# Shaping a minibinder against RimM

The target is ribosome maturation factor RimM from Clostridia, or possibly one domain of it. RimM helps assemble the small ribosomal subunit.

The site is built mostly from loops and strands, and mixes nonpolar side chains, charged groups and exposed backbone. An 85-residue minibinder meets it with its first helix, third helix and C-terminal tail.

Target sequence: MREYITIGKVLCPWGVKGQVKVEPLTDDITRYQKLKSIFVEEDSALKAYDVESVIFLKKRFVVLKLQGIDTVDSAESFRDRYIMVHRKDAVKLPEGHYFICDIIGMEVYNEEDGTLLGRIKDVMKTGANDVYVVELESGRELLIPAIREVVKSIDIENKKMAVKLMEGML

Starting binder: NKLSKKERRIIKKALMEELRGLYDVMLEEREREGEDDSEDEFLNKIKKKAKKGVKKLGLSPEIEKEIEDMIDFFVKVLFSGEPLQ

Structure prediction before any mutation:
Amino acid sequence: MREYITIGKVLCPWGVKGQVKVEPLTDDITRYQKLKSIFVEEDSALKAYDVESVIFLKKRFVVLKLQGIDTVDSAESFRDRYIMVHRKDAVKLPEGHYFICDIIGMEVYNEEDGTLLGRIKDVMKTGANDVYVVELESGRELLIPAIREVVKSIDIENKKMAVKLMEGML
Amino acid sequence: NKLSKKERRIIKKALMEELRGLYDVMLEEREREGEDDSEDEFLNKIKKKAKKGVKKLGLSPEIEKEIEDMIDFFVKVLFSGEPLQ
């Protein structure tokens, strides 16, 4: 059972005082406005950081200042790391919405014939519709756009997703 | 002469990033200039501009067509499909 929800990925340092630029991995970035603390995985353990300030950039990115992270060099150590919150502290999602950590690892089936296509290994945040990435046995990647025309059902409890294949996904 | 599996993956990722950038720039210009084109017309302009950029790369006809097909796919699914979430 996953007790922590990934809410963003650190892209790079921002500014000179140790801030970090974050790509949100949630649909509603305003959730960051009330953020008090985050967790980051370090050497297979989670470390908590208090959030001192939040700045929003062009409704697409968030800049965080974390307590104790005060220089560009220390902010650089966060590059490419994921930030998380306790599941209890995660926003409640509207019906039909899902956390990315709950999507990763799902088995994907062809809706028409029920055959297993693979498992979701990654979610690509494009700033537009998301794309789920499934690695096939052949080594090719199946790209599943997160749109209603393609994703026909999601079963969180059983970790299954049914999709309608369309040209271009391979 | 076709793209390898690894090359296709790299190009798909790069195309999604480039198309989003192009979309953002052209949307801002569209709004600033008050254009009254339909969404389909707007997306077709994006496709045409992206394909024009690809033609400048001097690729083989087979690879060029493969990338142009990717452009058609990604413009559709990234910008016109009904979002799941």
């Amino acid at each position: 059972m996953r007790e922590y929800i990934t809410i963003g990925k650190v892209l790079c340092p921002w500014g000179v005082k140790g801030q970090v630029k974050v790509e949100p991995l949630t649909d509603d970035i305003t959730r960051y406005q009330k953020l008090k603390s985050i967790f980051v995985e370090e050497d297979s353990a989670l470390k908590a950081y208090d959030v001192e300030s939040v700045i929003f950039l062009k409704k697409r990115f968030v800049v965080l200042k974390l307590q104790g992270i005060d220089t560009v060099d220390s902010a650089e150590s966060f590059r490419d790391r994921y930030i998380m919150v306790h599941r209890k502290d995660a926003v409640k999602l509207p019906e039909g919405h899902y956390f990315i950590c709950d999507i990763i690892g799902m088995e994907v089936y062809n809706e028409e014939d029920g055959t297993l296509l693979g498992r979701i290994k990654d979610v690509m945040k494009t700033g537009a519709n998301d794309v789920y990435v499934v690695e096939l046995e052949s080594g090719r990647e199946l790209l599943i756009p997160a749109i209603r025309e393609v994703v026909k059902s999601i079963d969180i409890e059983n970790k299954k997703m049914a999709v309608k294949l369309m040209e271009g996904m391979l | 002469n076709k793209l390898s599996k690894k090359e296709r993956r790299i190009i798909k990722k790069a195309l999604m990033e480039e198309l989003r950038g192009l979309y953002d720039v052209m949307l801002e210009e569209r709004e600033r200039e008050g254009e009254d084109d339909s969404e389909d017309e707007f997306l077709n302009k994006i496709k045409k501009k992206a394909k024009k950029g690809v033609k400048k790369l001097g690729l083989s006809p087979e690879i060029e067509k493969e990338i142009e097909d990717m452009i058609d796919f990604f413009v559709k699914v990234l910008f016109s499909g009904e979002p799941l979430q």

All structures and binding effects described here come from computation, so however plausible, they are predictions and not measurements.

Each design is compared with the baseline, the best design so far. Changes are always in the binder, and residues numbered above 85 always belong to the target.

## Design 1: leucine in place of Phe73, threonine in place of Val77, glycine in place of Leu78, leucine in place of Pro83

In the third helix, Phe73 rests on the target's Gly168 and Met169, Val77 on Pro145 and Ile147, and Leu78 on Thr126. The backbones of Val77 and Leu78 hydrogen-bond to Asn129, and that of Pro83, in the tail, to Arg148.

This design is expected to be a much weaker binder, and it has no reliable placement on the target. Loss of nonpolar surface is a plausible cause, but no single change can be blamed.

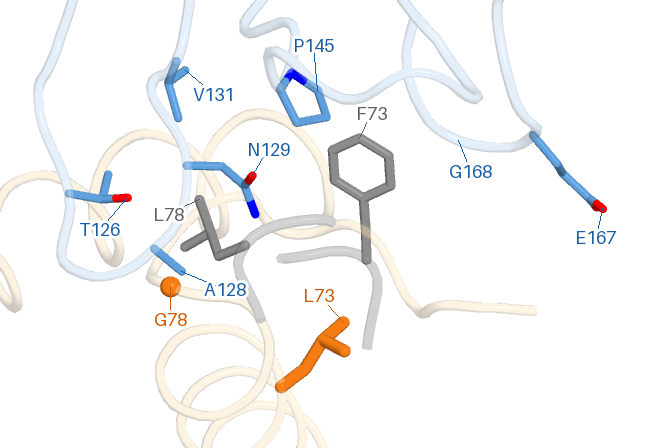
Glycine in place of Leu78 and leucine in place of Phe73, with old side chains gray, new ones orange, and target residues including Thr126, Asn129 and Gly168 blue. Dashes in these pictures mark polar contacts in a single prediction; a bond that most other predictions lack is treated as absent in the text.

## Design 2: lysine in place of Phe73

The ring of Phe73 lies against the target's Gly168 and Met169.

With lysine, a weaker binder is expected. The bound arrangement becomes uncertain, perhaps because a flexible, charged chain is a poor cover for this uncharged patch.

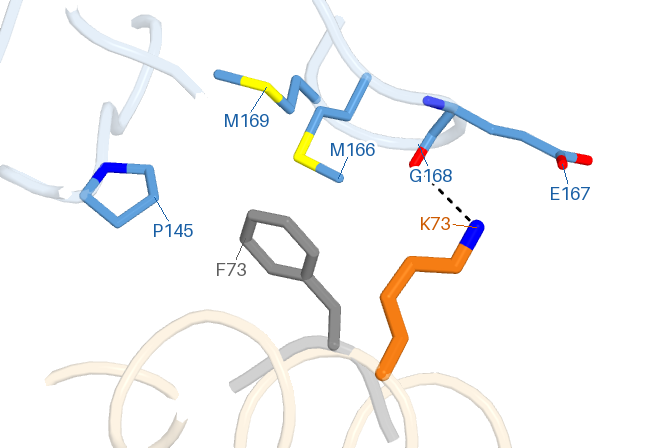
Lysine in place of Phe73, near the target's Met166, Gly168 and Met169.

## Design 3: leucine in place of Phe73

Here the ring covering Gly168 and Met169 gives way to a smaller nonpolar group.

The expectation is again a weaker binder, with no dependable pose. Hydrophobicity alone seems insufficient: a broad, flat ring may be what suits the exposed backbone of a glycine.

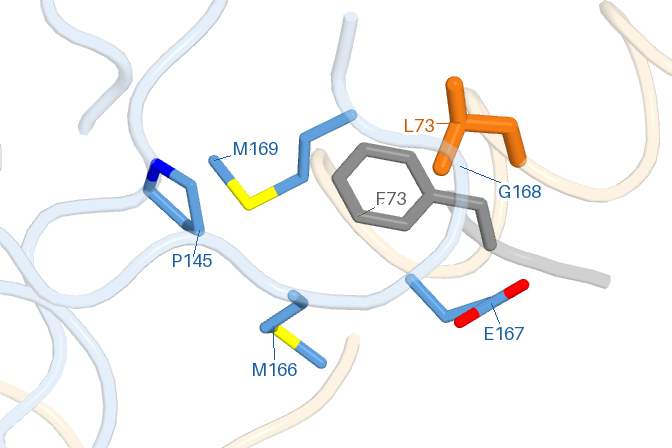
Leucine in place of Phe73, beside the target's Pro145, Gly168 and Met169.

## Design 4: phenylalanine in place of Leu84

Leu84, in the tail, nestles among the target's Tyr132, Ala146, Ile147 and Val151, and makes a backbone hydrogen bond with Ala146.

This design is expected to be a stronger binder and becomes the baseline. Phe84 gives up Tyr132 but reaches Tyr98 and Ile154 while keeping the other contacts. The larger ring probably fills this nonpolar pocket more completely.

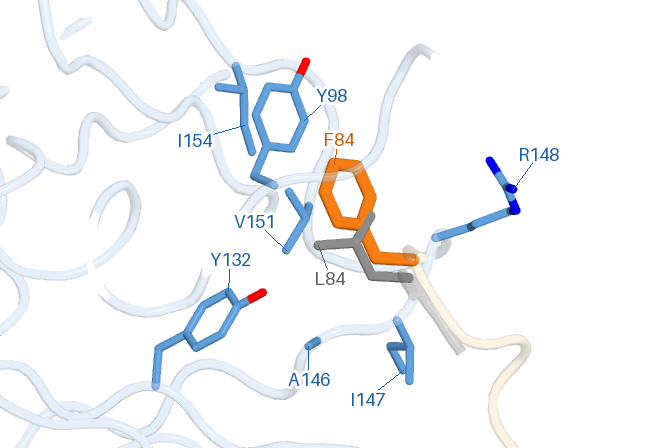
Phenylalanine in place of Leu84, among the target's Tyr98, Ile147, Val151 and Ile154.

## Design 5: valine in place of Phe79

Phe79, at the end of the third helix, leans on the target's Ala128.

Valine is expected to make a much weaker binder, and no convincing complex emerges. Its short, branched side chain may reach Ala128 poorly or unsettle the helix.

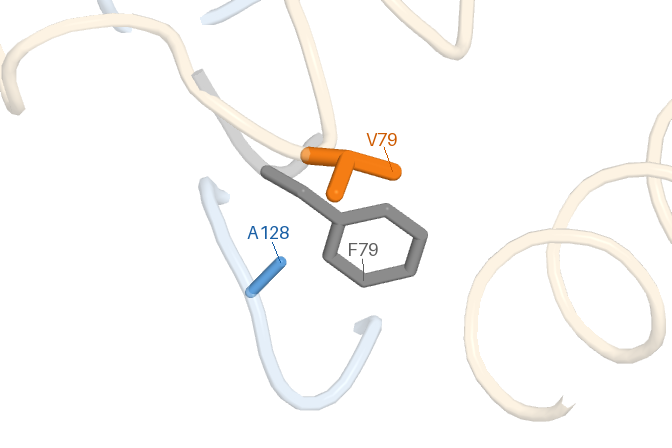
Valine in place of Phe79, next to the target's Ala128.

## Design 6: glutamine in place of Lys12, valine in place of Ile67, asparagine in place of Leu78, leucine in place of Phe84

Lys12, in the first helix, touches the target's Leu143, while Ile67, in the third, has no lasting contact. Leu78 meets Thr126 and Asn129, and Phe84 occupies its pocket.

A much weaker binder is expected, with no clear pose. Restoring Leu84 undoes the earlier gain, and a small polar residue at 78 may add to the cost.

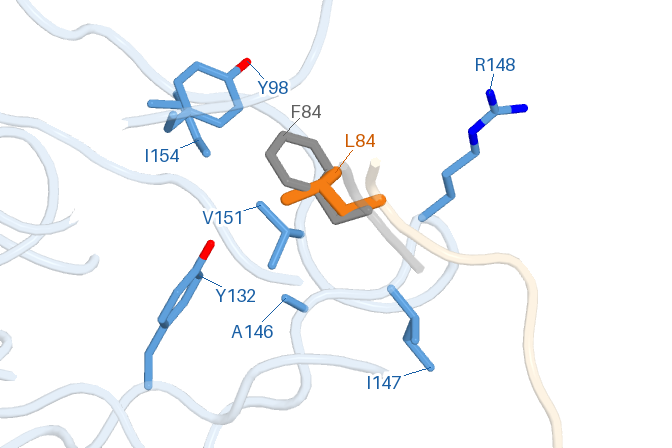
Leucine in place of Phe84, with the target's Tyr98, Ile147, Val151 and Ile154.

## Design 7: histidine in place of Gly21, tyrosine in place of each of Asp24, Leu78 and Phe84

Gly21 and Asp24, in the first helix, have no steady partners in this baseline. Leu78 lies by the target's Thr126 and Asn129, and Phe84 spans the pocket from Tyr98 to Ile154.

The design is expected to bind about as well as the baseline, which stays. The binder shifts position, and His21 remains unengaged. Tyr24 meets Thr126 and Gly127, Tyr78 reaches Val131, Leu143 and Pro145, and Tyr84 stops packing against Tyr98 and Ala146. Gains and losses may cancel.

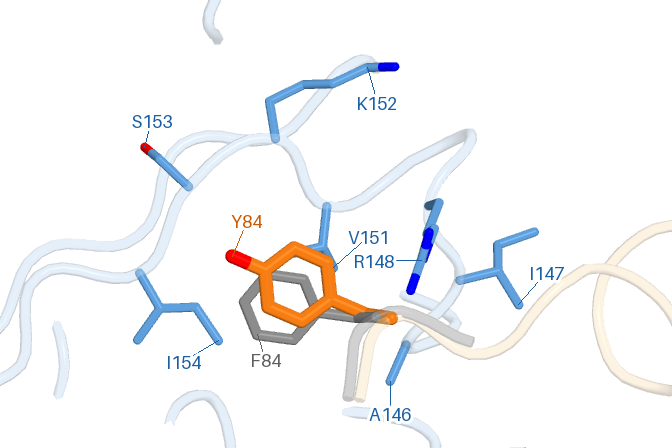
Tyrosine in place of Phe84, near the target's Ala146, Ile147, Val151 and Ile154.

## Design 8: leucine in place of Phe79

The only target partner of Phe79 is Ala128.

On this baseline, leucine is expected to give a much weaker binder, lacking a trustworthy pose. Such a modest contact does not explain so large an effect.

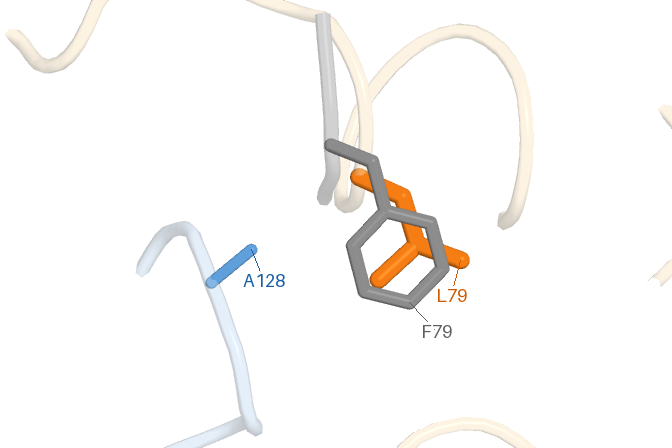
Leucine in place of Phe79, beside the target's Ala128.

## Design 9: tyrosine in place of Leu78

Leu78 touches the target's Thr126 with its side chain and Asn129 with its backbone.

Made alone, this change is expected to yield a stronger binder, and it is carried forward. Tyr78 keeps a bond to Asn129, lies against Val131, Leu143 and Pro145, and hydrogen-bonds to the backbone of Leu143. Tyrosine probably suits this spot because its ring covers nonpolar surface while its hydroxyl finds a polar partner.

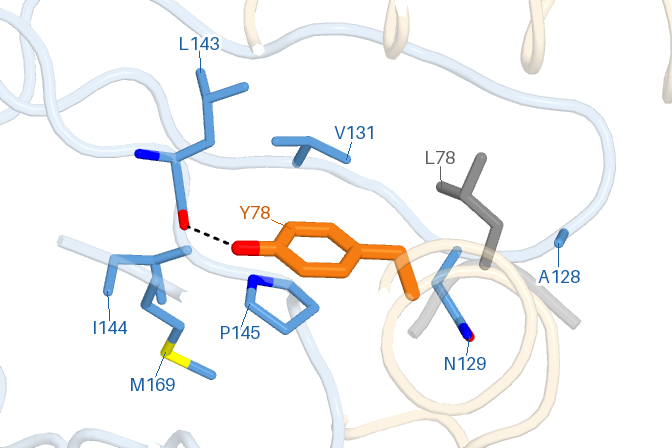
Tyrosine in place of Leu78, with the target's Asn129, Val131, Leu143 and Pro145.

## Design 10: arginine in place of Glu17

Glu17, in the first helix, rests against the target's Met124.

The result is expected to be a weaker binder. Arg17 finds no stable partner, the binder's Met16 leaves Met124, and its Lys13 loses a salt bridge to Glu141. Reversing the charge may disturb how this helix sits.

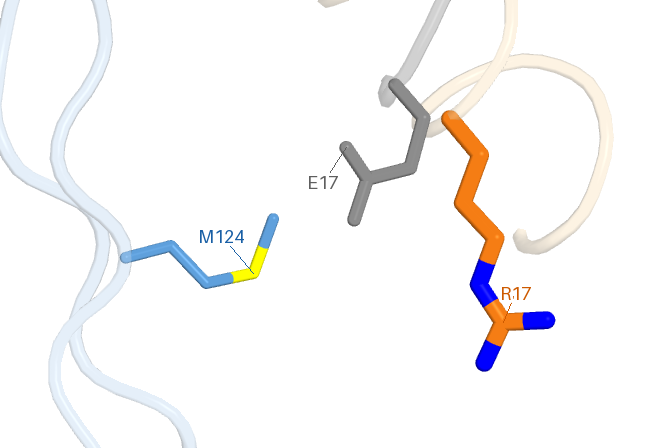
Arginine in place of Glu17, near the target's Met124.

## Design 11: leucine in place of Phe79, glutamine in place of Glu82, alanine in place of Pro83, leucine in place of Gln85

Phe79 touches the target's Ala128. In the tail, Glu82 forms a salt bridge with Arg148, the backbone of Pro83 bonds to the same arginine, and Gln85 meets His97 and Tyr98.

Together these are expected to make a much weaker binder with no settled placement. Leu79 was costly alone on an earlier baseline, so the tail's share is unknown.

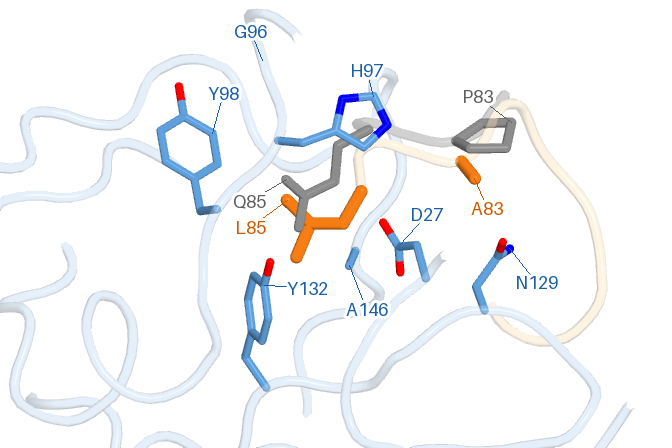
Leucine in place of Gln85 and alanine in place of Pro83, near the target's His97, Tyr98 and Ala146.

## Design 12: methionine in place of Phe84

Phe84 contacts the target's Tyr98, Ala146, Ile147, Val151 and Ile154.

Methionine is expected to leave a weaker binder. It touches the same residues, but the backbone bond with Ala146 disappears, and the neighboring Pro83 and Gln85 lose their hold on the target. A rigid ring may steady the tail better than a flexible chain.

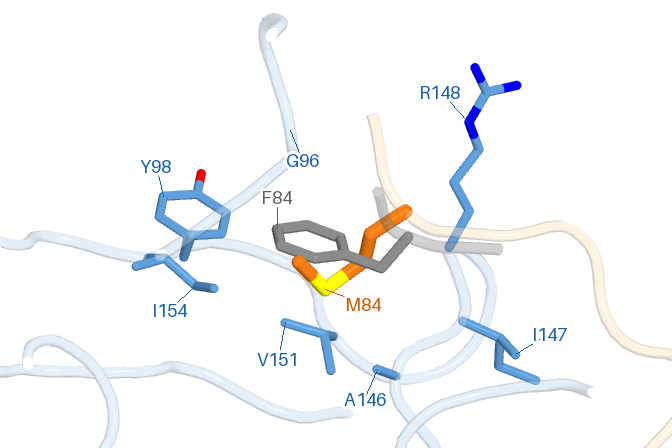
Methionine in place of Phe84, among the target's Tyr98, Ala146, Ile147 and Ile154.

## Design 13: aspartate in place of Arg20

Arg20, in the first helix, lies across the target's Met124 and Thr126 and hydrogen-bonds to the backbone of Lys125.

A weaker binder is expected. Asp20 gains a salt bridge with the target's Arg60 and a bond to Gly127, but no longer reaches Met124. Covering that methionine may be worth more than an exposed charge pair.

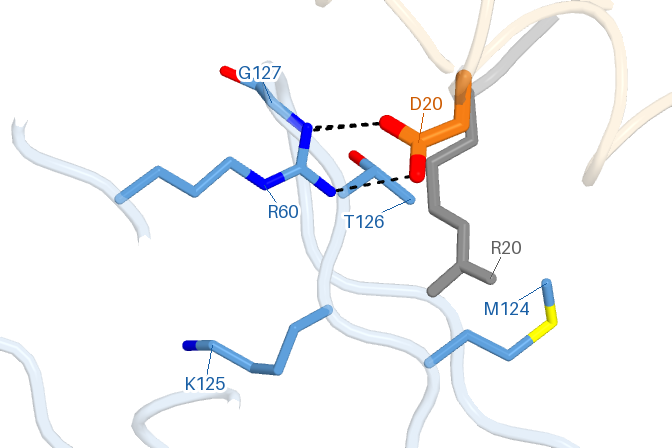
Aspartate in place of Arg20, with the target's Arg60, Met124, Thr126 and Gly127.

## Design 14: glycine in place of Ser80

Ser80, just past the third helix, only grazes the target's Asn129.

This design is expected to be a stronger binder and takes over as the baseline. Gly80 makes no steady contact and Gln85 loses its bond to Tyr98, so contacts do not explain the gain. Glycine may ease the turn into the tail.

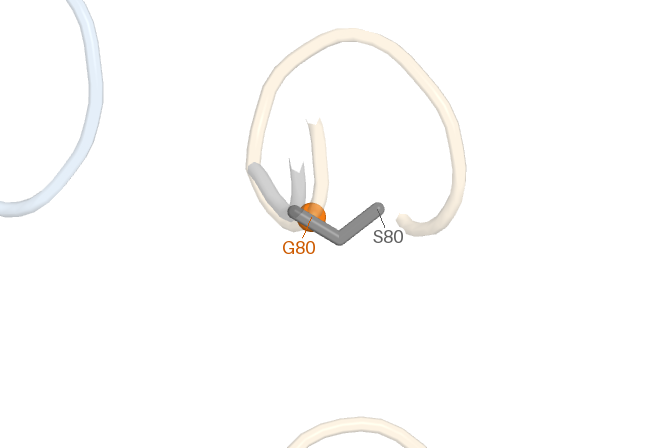
Glycine in place of Ser80, with no target residue close enough to be drawn.

## Design 15: leucine in place of Lys12, lysine in place of both Val77 and Phe84, serine in place of Gln85

Lys12 hydrogen-bonds to the target's backbone at Gly168 and Leu170. Val77 touches Met166, Phe84 sits in its pocket, and Gln85 rests on His97.

The expected outcome is a much weaker binder, and its pose is unresolved. Putting charges against nonpolar surface at 77 and 84 is a likely cause, though neither is tested alone.

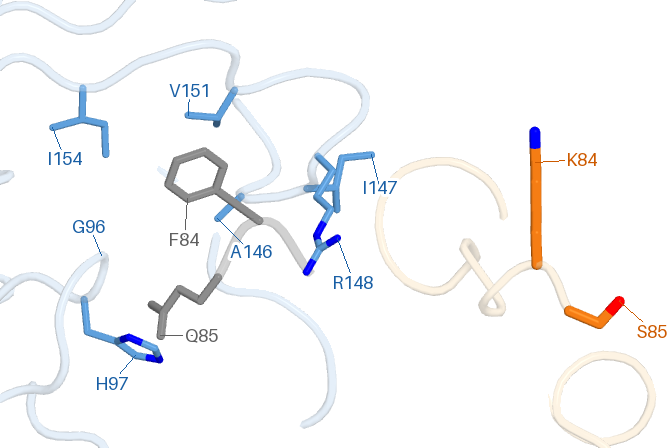
Lysine in place of Phe84 and serine in place of Gln85, laid onto the baseline's pose near the target's His97, Ile147 and Val151.

## Design 16: leucine in place of Met16, tryptophan in place of Arg20, leucine in place of both Glu35 and Phe79

Met16 touches the target's Met124 and Leu143. Arg20 covers Met124 and Thr126 but sits near the like charge of the target's Arg60. Glu35, in a loop, has no steady target contact, and Phe79 leans on Ala128.

This combination is expected to be a stronger binder, and all four changes enter the baseline. Leu16 meets Leu170, Leu35 stays unengaged, and Leu79 keeps Ala128. Trp20 covers Met124 and Thr126 without the charge repulsion, which may help, though no change can be credited alone. The earlier cost of Leu79 evidently depends on context or is outweighed here.

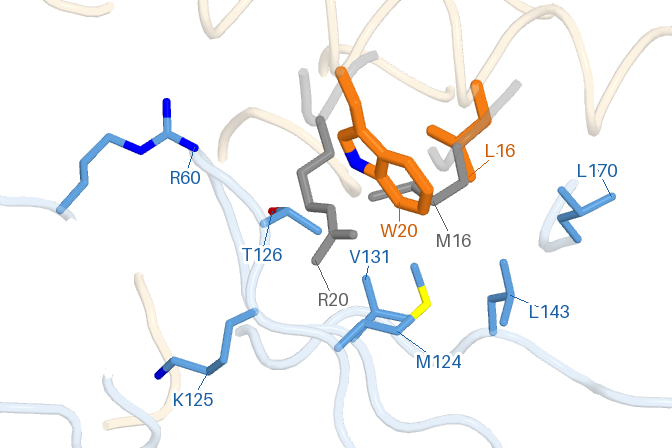
Tryptophan in place of Arg20 and leucine in place of Met16, with the target's Arg60, Met124, Thr126 and Leu170.

## Design 17: aspartate in place of Gly80

In this baseline, the backbone of Gly80 hydrogen-bonds to the target's Asn129.

With aspartate, the design is expected to be a weaker binder. That bond survives and the binder's Gly81 adds one, but Val77 and Tyr78 each lose a bond to Asn129. As with serine, a side chain here may hinder the turn.

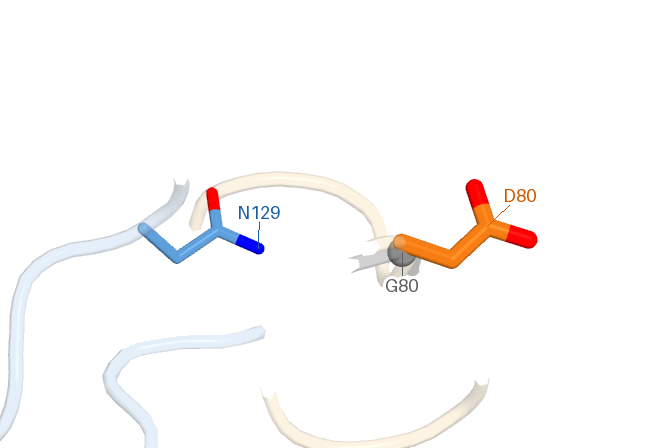
Aspartate in place of Gly80, beside the target's Asn129.

## Design 18: lysine in place of Arg9, glutamate in place of Asp24, glycine in place of Tyr78, leucine in place of Phe84

In the first helix, Arg9 meets the target's Glu141 and Leu170, and Asp24 pairs with the target's Arg60. Tyr78 lies on Leu143 and Pro145, and Phe84 fills its pocket.

A much weaker binder is expected, with no credible pose. The first two changes preserve charge, so losing both aromatic anchors is the likelier cause.

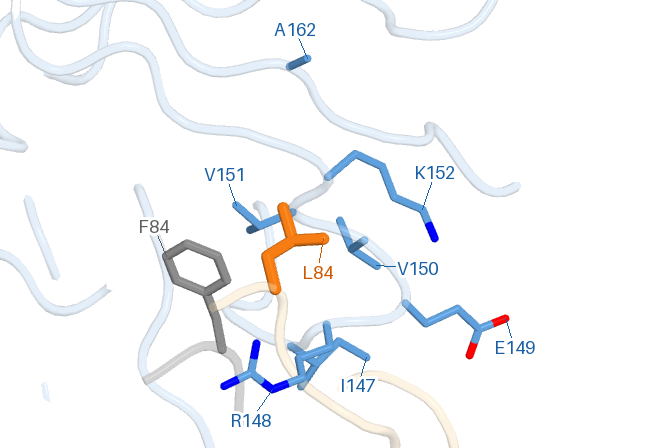
Leucine in place of Phe84, laid onto the baseline's pose near the target's Ile147, Arg148 and Val151.

## The final design

Design 16 is the best overall and is expected to be a much stronger binder than the start, with a confidently modelled interface. It carries Leu16, Trp20, Leu35, Tyr78, Leu79, Gly80 and Phe84.

Final binder: NKLSKKERRIIKKALLEELWGLYDVMLEEREREGLDDSEDEFLNKIKKKAKKGVKKLGLSPEIEKEIEDMIDFFVKVYLGGEPFQ

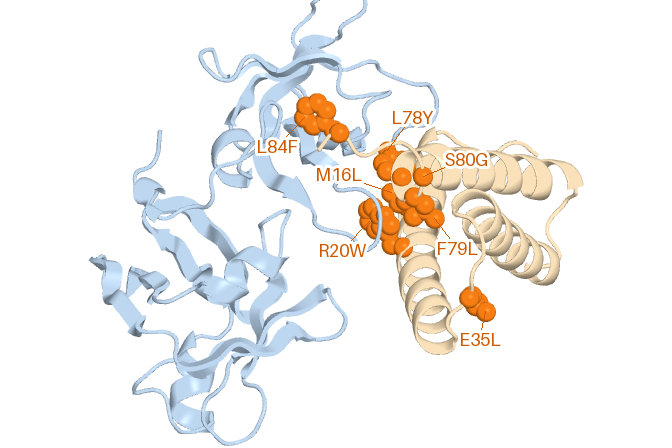
The final complex, with the target pale blue, the binder pale orange, and side chains that differ from the start as orange spheres.

## What RimM wants from a binder

The predictions favor three aromatic anchors on the binder: Phe73 over the target's Gly168 and Met169, Tyr78 against Leu143 and Pro145 with a hydrogen bond to the backbone, and Phe84 in the pocket lined by Tyr98, Ile147, Val151 and Ile154. Glycine is preferred at 80, near the backbone bonds to Asn129.

With less direct evidence, they favor a nonpolar residue at 77, a bulky side chain at 20 covering Met124 and Thr126, and acidic residues at 24 and 82 facing the target's Arg60 and Arg148.

They argue against smaller or more flexible replacements for the anchors, charges on nonpolar patches, arginine at 17, and aspartate at 20 or 80. Position 79 calls for care: valine and leucine each fare badly as single changes, and leucine appears in an improved design only alongside other changes.